# Tuning a nanobody against a DUF2969 protein

The target is a DUF2969 domain-containing protein from Vagococcus elongatus, possibly a single domain of it. The site combines a strand and its preceding loop residue with a helical face where glutamates lie beside hydrophobic side chains.

Target sequence: MNEKEQAKVNKMSKNKNTNKNTEIEVKEFEINKEGKLIPCYELKVGKKIIGTLEETEPKKISVIMDGETAMVVKTVEEGIEAVIRQWNLFQ

The binder is a 118-residue nanobody, numbered sequentially rather than by an antibody scheme.

Starting sequence: QVQLVESGGGLVQPGGSLRLSCVDSRSILSGYSMNWYRQAPGKERELVAALFPGGYLVYADSVKGRFTISRDNAKNTVYLQMRDLKPEDTAVYYCNLGLYDTGGKSPWGQGTQVTVSS

The two are predicted to dock like this:
Amino acid sequence: MNEKEQAKVNKMSKNKNTNKNTEIEVKEFEINKEGKLIPCYELKVGKKIIGTLEETEPKKISVIMDGETAMVVKTVEEGIEAVIRQWNLFQ
Amino acid sequence: QVQLVESGGGLVQPGGSLRLSCVDSRSILSGYSMNWYRQAPGKERELVAALFPGGYLVYADSVKGRFTISRDNAKNTVYLQMRDLKPEDTAVYYCNLGLYDTGGKSPWGQGTQVTVSS
Repeated sequence: MNEKEQAKVNKMSKNKNTNKNTEIEVKEFEINKEGKLIPCYELKVGKKIIGTLEETEPKKISVIMDGETAMVVKTVEEGIEAVIRQWNLFQ
Repeated sequence: QVQLVESGGGLVQPGGSLRLSCVDSRSILSGYSMNWYRQAPGKERELVAALFPGGYLVYADSVKGRFTISRDNAKNTVYLQMRDLKPEDTAVYYCNLGLYDTGGKSPWGQGTQVTVSS
């Protein structure tokens, strides 16, 4: 009986896949480019910056990784997903 | 198509707690990012919290430390646990799934109203 209860606990642990959740810190800021304020978002895991988003126009967000524009997306959420996907590939 | 139903909203006093639920009636939650948004009257809909594949979490600065997103795959449910609620948290709360490989999102549901008022 204790082994059956142990198996239930192990099944729940397997469902969580043994890794802790990782919080991505998103810091909002603005930069001034030629008199225009550009909303920006810096993404970090711990102290490591893993990407930056720049909303140059409504629904036009540049995703910047390793100092270069990697792609352009339409929403901040899509930009965050893109950065996380790239970060996962390099881990 | 995925159809998500939000519930758990209500009227609560400042400092109170609520837990919102988001249920996918077609049981296809794994593999997608899961997002909570809110929209106050006269304002744009804003991201509140997101849970991405691989266990990555994002929170808006305004809710960090007070809100917790989680999921229960056995129940096909995503939760938003809200604590220390403030009047500025008053909004309609929506969930959706990120269908990111095609750049789409699940359709918006009706949402669930959260009102924080003394």

All structures and binding effects described here are predicted by computation, not measured.

At the outset, the binder's CDR2 runs along the target strand, with G55 and L57 hydrogen-bonding backbone to backbone, while F52 and Y56 rest against the helix. Each candidate is built on, and compared with, the best design so far, called the reference. Replacements are always in the binder.

## F52N/L57I/K105W

Predicted affinity decreases with F52N/L57I/K105W. In the reference, F52 lies against target I80, E81 and I84, L57 pairs with the strand, and CDR3 residue K105 only grazes T75 and E77. The candidate has no reliable placement, so its new contacts are unknown and no single replacement can be blamed.

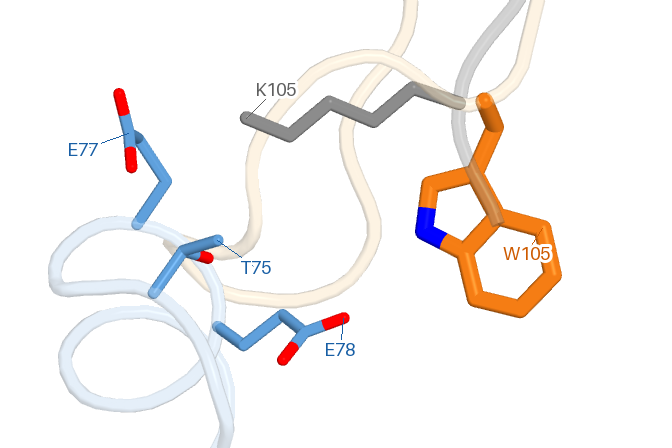
K105W overlaid on the earlier pose near target T75, E77 and E78, with the old side chain gray, the new one orange and target residues blue. These views use one predicted model apiece and draw its polar contacts as dashes; the description keeps to bonds found in a majority of the models.

## F52W/G55D/Y100V

F52W/G55D/Y100V scores about level with the reference and is not kept. W52 still covers target E81 and I84 but leaves I80. D55 retains the backbone bond to T22 and adds contact with N21, while V100 exchanges packing on R85 for a backbone hydrogen bond to it.

The binder shifts, and its Y59 pairs with the backbone of target I24 and V26. However, its D61 approaches the like-charged E25, and its S33 and L47 lose their contacts with E81 and E77. Gains and losses may cancel.

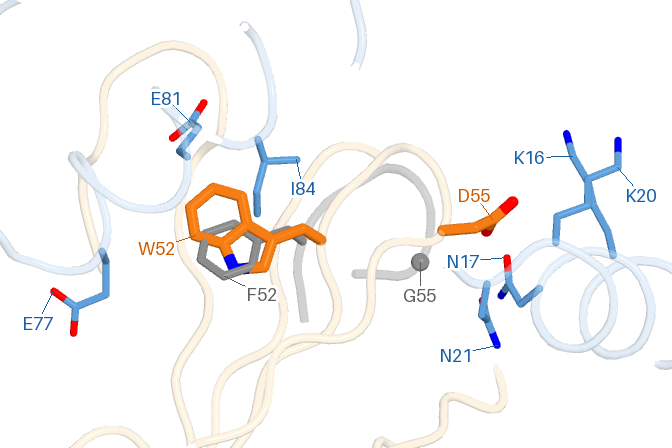
F52W and G55D with target N21, E77, E81 and I84.

## L57Q

L57Q scores below the reference. The leucine packs against target N21 while its backbone bonds to T22 and I24; with glutamine, the complex cannot be modelled with confidence. Glutamine could make the same backbone bonds, so the side chain presumably matters, perhaps by supporting the strand pairing.

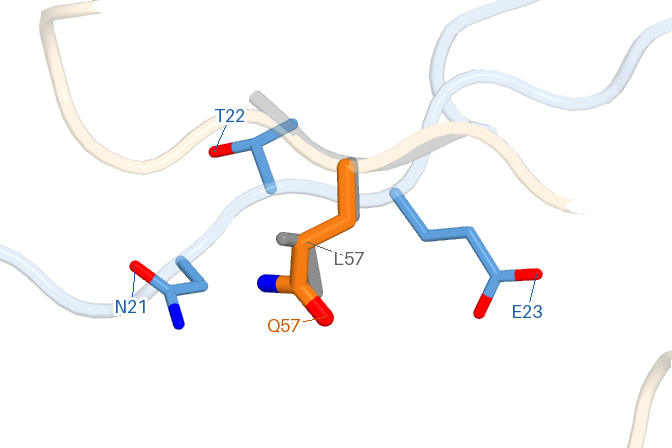
L57Q superposed on the earlier pose beside target N21, T22 and E23.

## S33E/L57W/Y59H

With S33E/L57W/Y59H, predicted affinity decreases, and the binding mode is uncertain. S33, in CDR1, had hydrogen-bonded to target E81, so a glutamate there risks repulsion. Tryptophan adds bulk where L57 met N21, and histidine replaces a tyrosine that only brushed E23. Their effects cannot be separated.

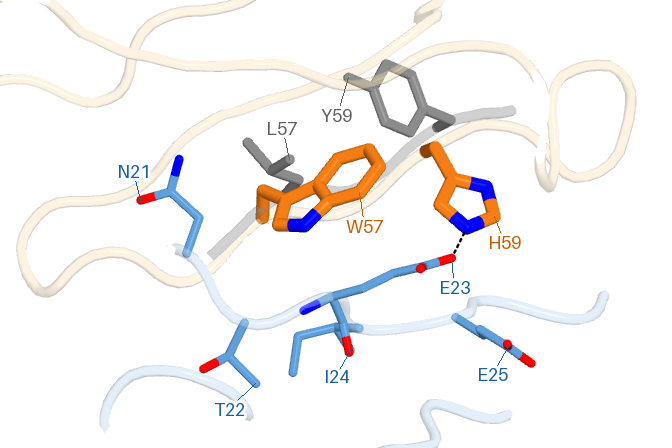
L57W and Y59H along target N21 to E25.

## L57H

L57H also scores below the reference, leaving no dependable picture of the complex. Histidine puts a flat, polar ring where a branched hydrocarbon met target N21. That the neighbor is polar is evidently not reason enough to offer it a polar partner.

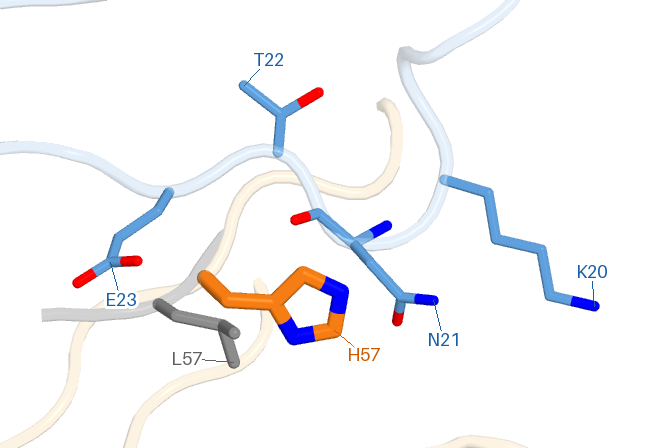
L57H near target K20, N21, T22 and E23.

## F52Y

Predicted affinity increases with F52Y, which becomes the reference. The ring stays against target E81 and I84 but comes away from I80. Elsewhere, binder S33 loses its bond to E81, L47 leaves E77, and V58 leaves I80. A hydroxyl may suit this partly acidic surface, but it forms no hydrogen bond here, and the contacts do not explain the gain.

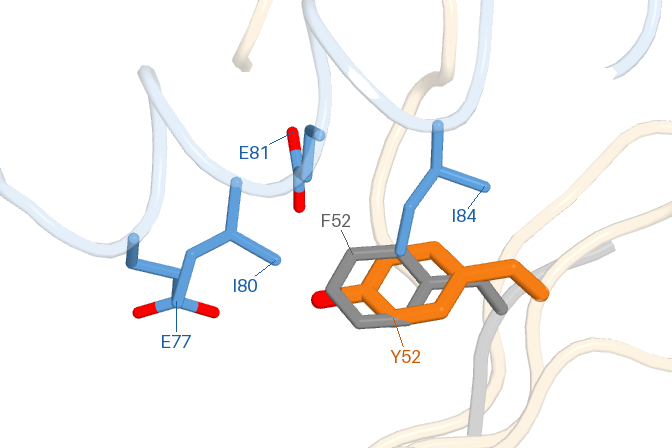
F52Y against target E77, I80, E81 and I84.

## L57F

L57F scores far below the reference, and no convincing pose emerges. Phenylalanine is hydrophobic like leucine, so hydrophobicity alone is insufficient. Together with the glutamine and histidine results, this suggests that leucine's particular shape matters beside target N21 and the paired strand.

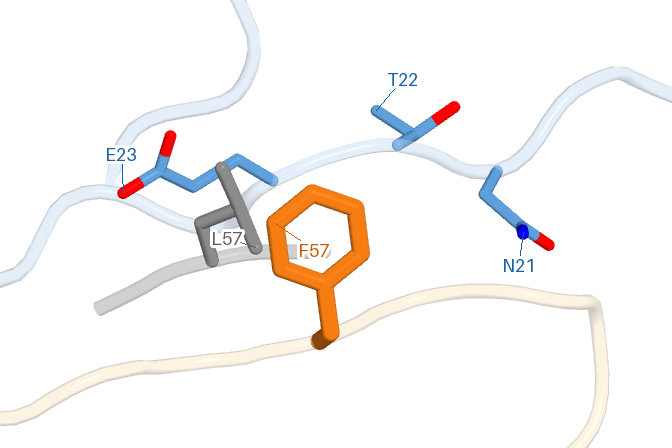
L57F beside target N21, T22 and E23.

## Y56S/L57W/V58E

Predicted affinity decreases sharply with Y56S/L57W/V58E. Reference Y56 bridges target T22 and I24 on the strand and I84, W87 and N88 on the helix, hydrogen-bonding to W87. Serine removes that ring, tryptophan replaces the sensitive leucine, and glutamate brings charge to where V58 touched I24. Any of these could account for the lack of a trustworthy pose.

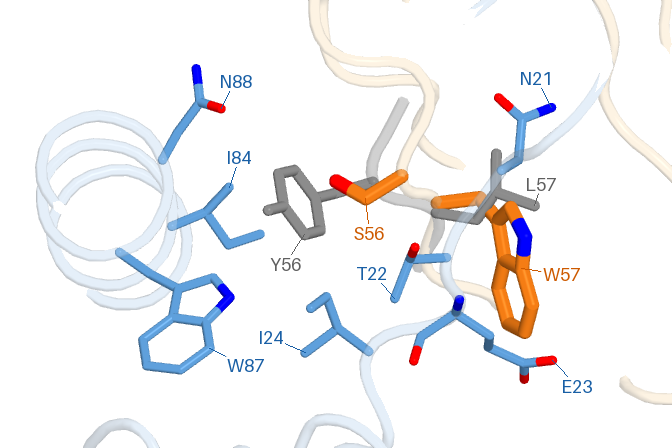
Y56S and L57W laid over the earlier pose, with target N21, T22, I24, I84 and W87.

## Y52H/G55R/L57G

Y52H/G55R/L57G scores well below the reference and cannot be placed reliably. Histidine offers a smaller ring to target E81 and I84, arginine adds a long side chain where G55 bonded to T22, and glycine removes the leucine that lay against N21. The more flexible backbone at 57 might also loosen the pairing, though this is not tested alone.

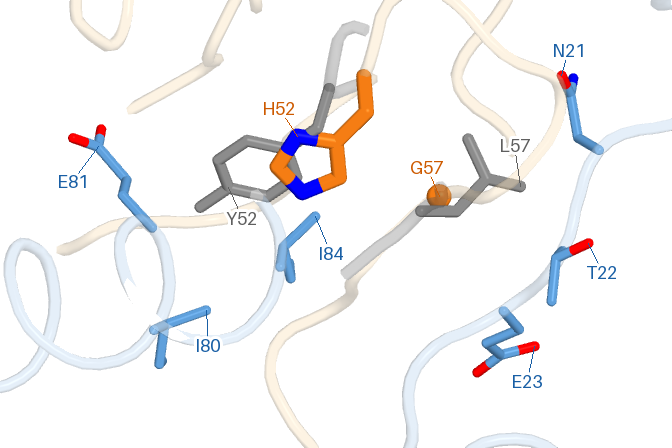
Y52H and L57G overlaid on the earlier pose near target N21, T22, E81 and I84.

## Y56R

Y56R brings a large decrease in predicted affinity, with the binder's position left unresolved. Arginine is long enough to reach between strand and helix, but it would put a charge near target I24 and I84. That surface probably prefers the broad, neutral face of an aromatic ring.

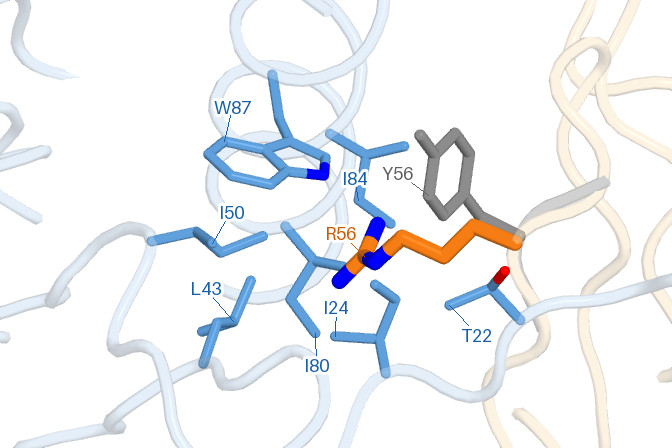
Y56R superposed on the earlier pose among target T22, I24, I80, I84 and W87.

## S33I

S33I scores above the reference and is carried forward. The serine had been only just touching target E81, and isoleucine is similarly marginal at E77, but the whole binder shifts. Its Y52 now hydrogen-bonds to the E77 backbone, and its Y56 to N88.

In exchange, binder Y37 and Y100 lose their packing on E77 and R85, and framework E46 nears the like-charged target E28. The benefit seems indirect, perhaps from reseating CDR2.

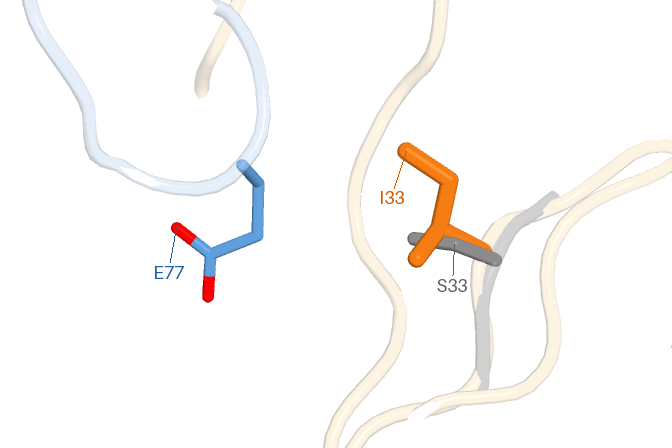
S33I near target E77, with the old binder laid onto the new pose.

## Y56F

Predicted affinity is essentially unchanged by Y56F, so the reference stays. Phenylalanine gives up the hydrogen bond to target N88, keeps the contacts with T22, I24 and I84, and also packs against N15, W87 and N88. The ring appears to matter more than the hydroxyl.

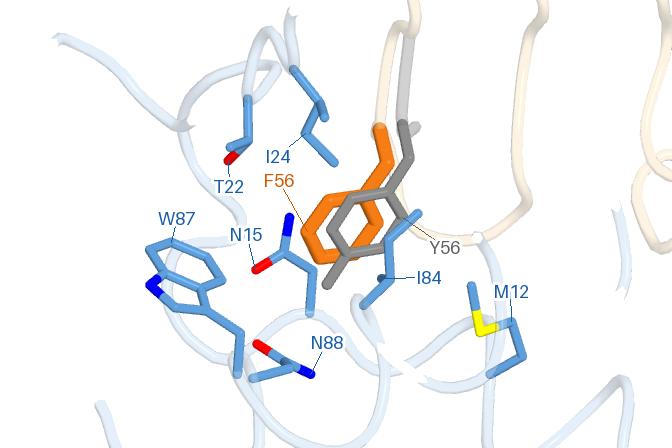
Y56F surrounded by target N15, T22, I24, I84, W87 and N88.

## Y56F/D101G/K105Q

Y56F/D101G/K105Q increases predicted affinity and becomes the reference. F56 again trades the hydrogen bond to target N88 for packing. In CDR3, D101 had no persistent contact, whereas G101 bonds through its backbone to E81. Q105 gives up the lysine's salt bridge and only skims E77. Binder Y52 also loses its bond to E77, and V58 its contact with I80.

Since Y56F alone is neutral, the CDR3 pair probably contributes. Removing an aspartate may let the loop approach the acidic helix, but neither CDR3 replacement is isolated.

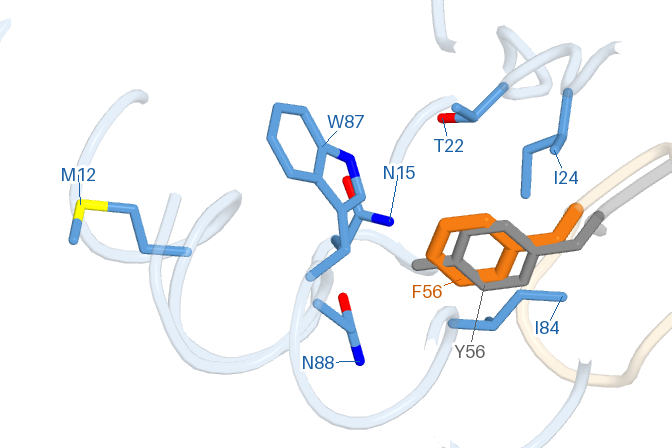
Y56F in this candidate, with target T22, I24, I84, W87 and N88.

## M34P/G98T/S106T

M34P/G98T/S106T scores above the reference, and all three replacements are kept. Positions 34 and 106 have no lasting target contact before or after, and T98 gains only a glancing one with E77. Elsewhere, binder Y52 regains its bond to the E77 backbone, and framework K64 forms a salt bridge with target E25. Proline and threonine restrict the backbone more than the residues they replace and might steady the loops, but the direct contacts explain little.

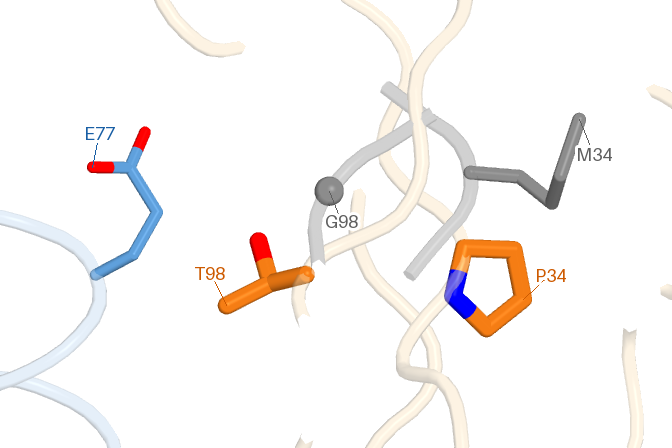
G98T and M34P, with target E77.

## Y52R/V58L/G101F

Predicted affinity decreases steeply for Y52R/V58L/G101F, which yields no credible pose. Arginine might seem a match for the glutamates, but it replaces a ring that both bonds to target E77 and covers I80, E81 and I84. Leucine enlarges the valine lying on I24 and V26, and phenylalanine may crowd the approach of position 101 to E81. The cause remains ambiguous.

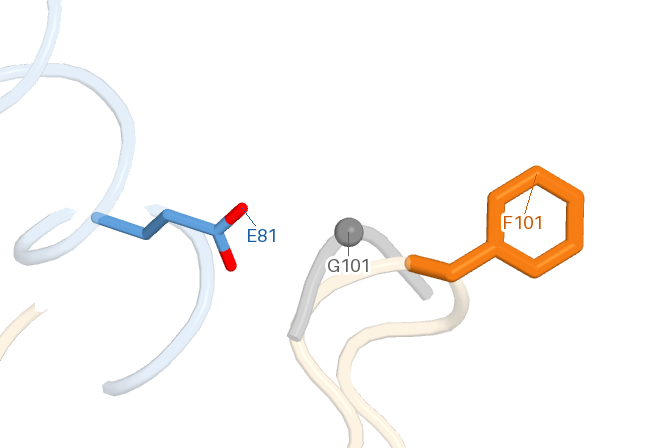
G101F overlaid on the earlier pose beside target E81.

## Y52S/F56Y/G101P

Y52S/F56Y/G101P scores far below the reference. S52 hydrogen-bonds to target E81 but abandons the ring's packing and its bond to E77. P101, which has no amide hydrogen, loses the backbone bond to E81 and merely brushes E78. Y56 recovers its bond to N88 and touches W87.

Binder I33, N35 and Y37 gain helix contacts, but G55 unpairs from T22, V58 leaves V26, and Q105 leaves E77. Tyrosine and phenylalanine were interchangeable at 56 earlier, making the other two replacements the likelier causes.

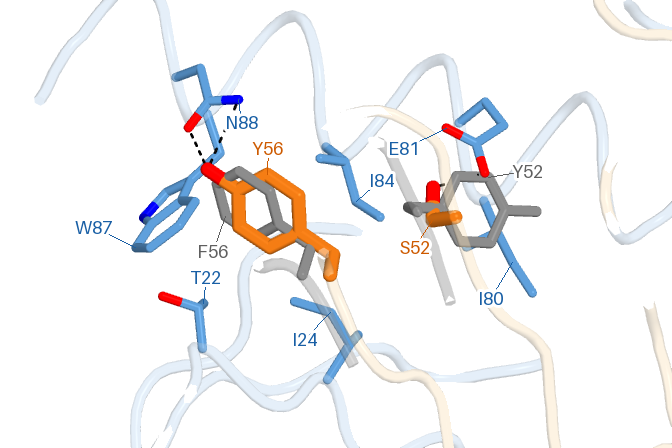
F56Y and Y52S with target T22, I24, E81, I84 and N88.

## F56L

F56L causes a large decrease in predicted affinity. Phenylalanine spans target T22, I24, I84 and N88, whereas leucine reaches only T22. A smaller aliphatic side chain apparently cannot bridge strand and helix, even though it is hydrophobic.

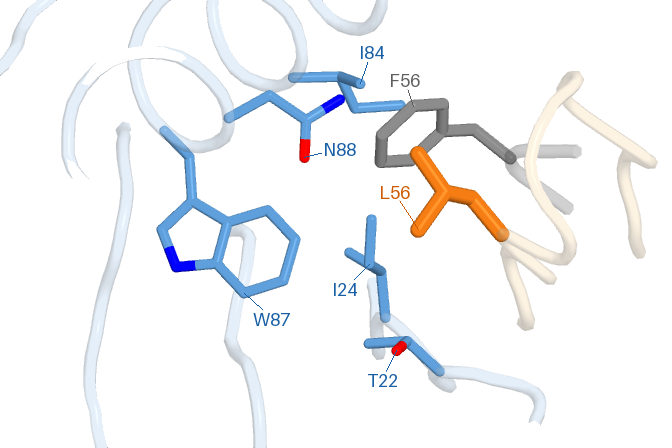
F56L facing target T22, I24, I84, W87 and N88.

## I28L

I28L leaves predicted affinity about the same and is not adopted. Neither side chain at this CDR1 position makes sustained contact with the target, consistent with a conservative swap outside the interface.

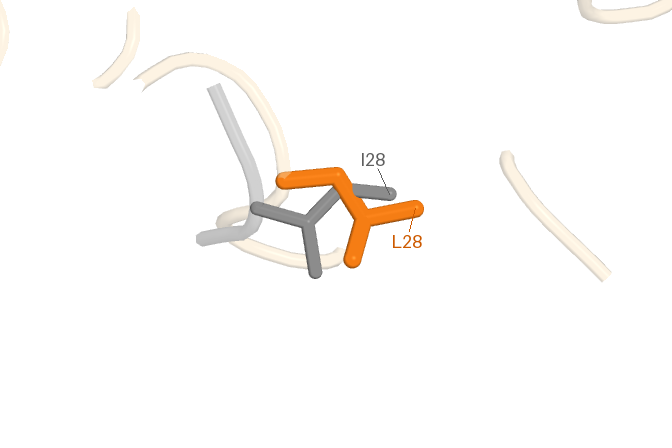
I28L, with no target residue close enough to be drawn.

## What the target wants from a binder

The best design carries S33I/M34P/F52Y/Y56F/G98T/D101G/K105Q/S106T. It scores far above the start, and its interface is predicted with confidence.

Final sequence: QVQLVESGGGLVQPGGSLRLSCVDSRSILSGYIPNWYRQAPGKERELVAALYPGGFLVYADSVKGRFTISRDNAKNTVYLQMRDLKPEDTAVYYCNLTLYGTGGQTPWGQGTQVTVSS

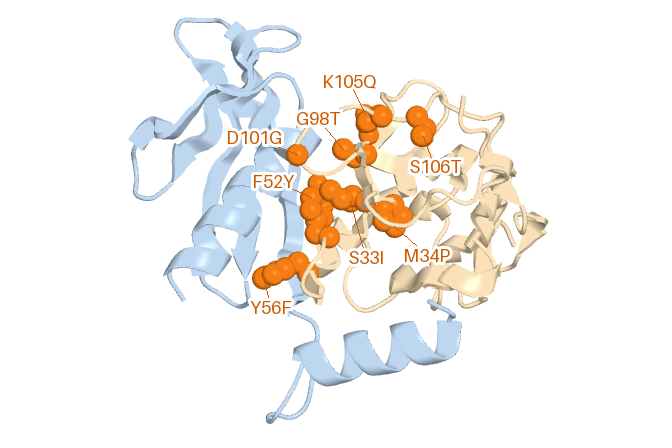
The final complex, with the target pale blue, the binder pale orange and side chains that differ from the start as orange spheres.

The predictions favor a binder that extends the target strand while covering the neighboring helix. Binder G55, L57, Y59 and D61 pair with the backbone of target T22, I24 and V26. V58 packs on I24 and V26, and K64 forms a salt bridge with E25. Leucine is preferred at 57, where glutamine, histidine and phenylalanine each lower predicted affinity.

Aromatic rings supply the central packing. Position 56 calls for phenylalanine or tyrosine between target I24 and I84, and disfavors leucine and arginine. Position 52 does best with tyrosine, which covers I80, E81 and I84 and bonds to the E77 backbone.

At the acidic part of the helix, the favored design uses neutral residues: Y37 and Q105 at target E77, and Y100 and G101 at E81. Isoleucine at 33 appears to help indirectly, while G101, Q105, P34, T98 and T106 are supported only in combination. Binder E46 and D61 remain near the like charges of target E28 and E25, and relieving that is untested. Above all, the predictions argue against removing the rings at 52 and 56 or disturbing the leucine on the paired strand.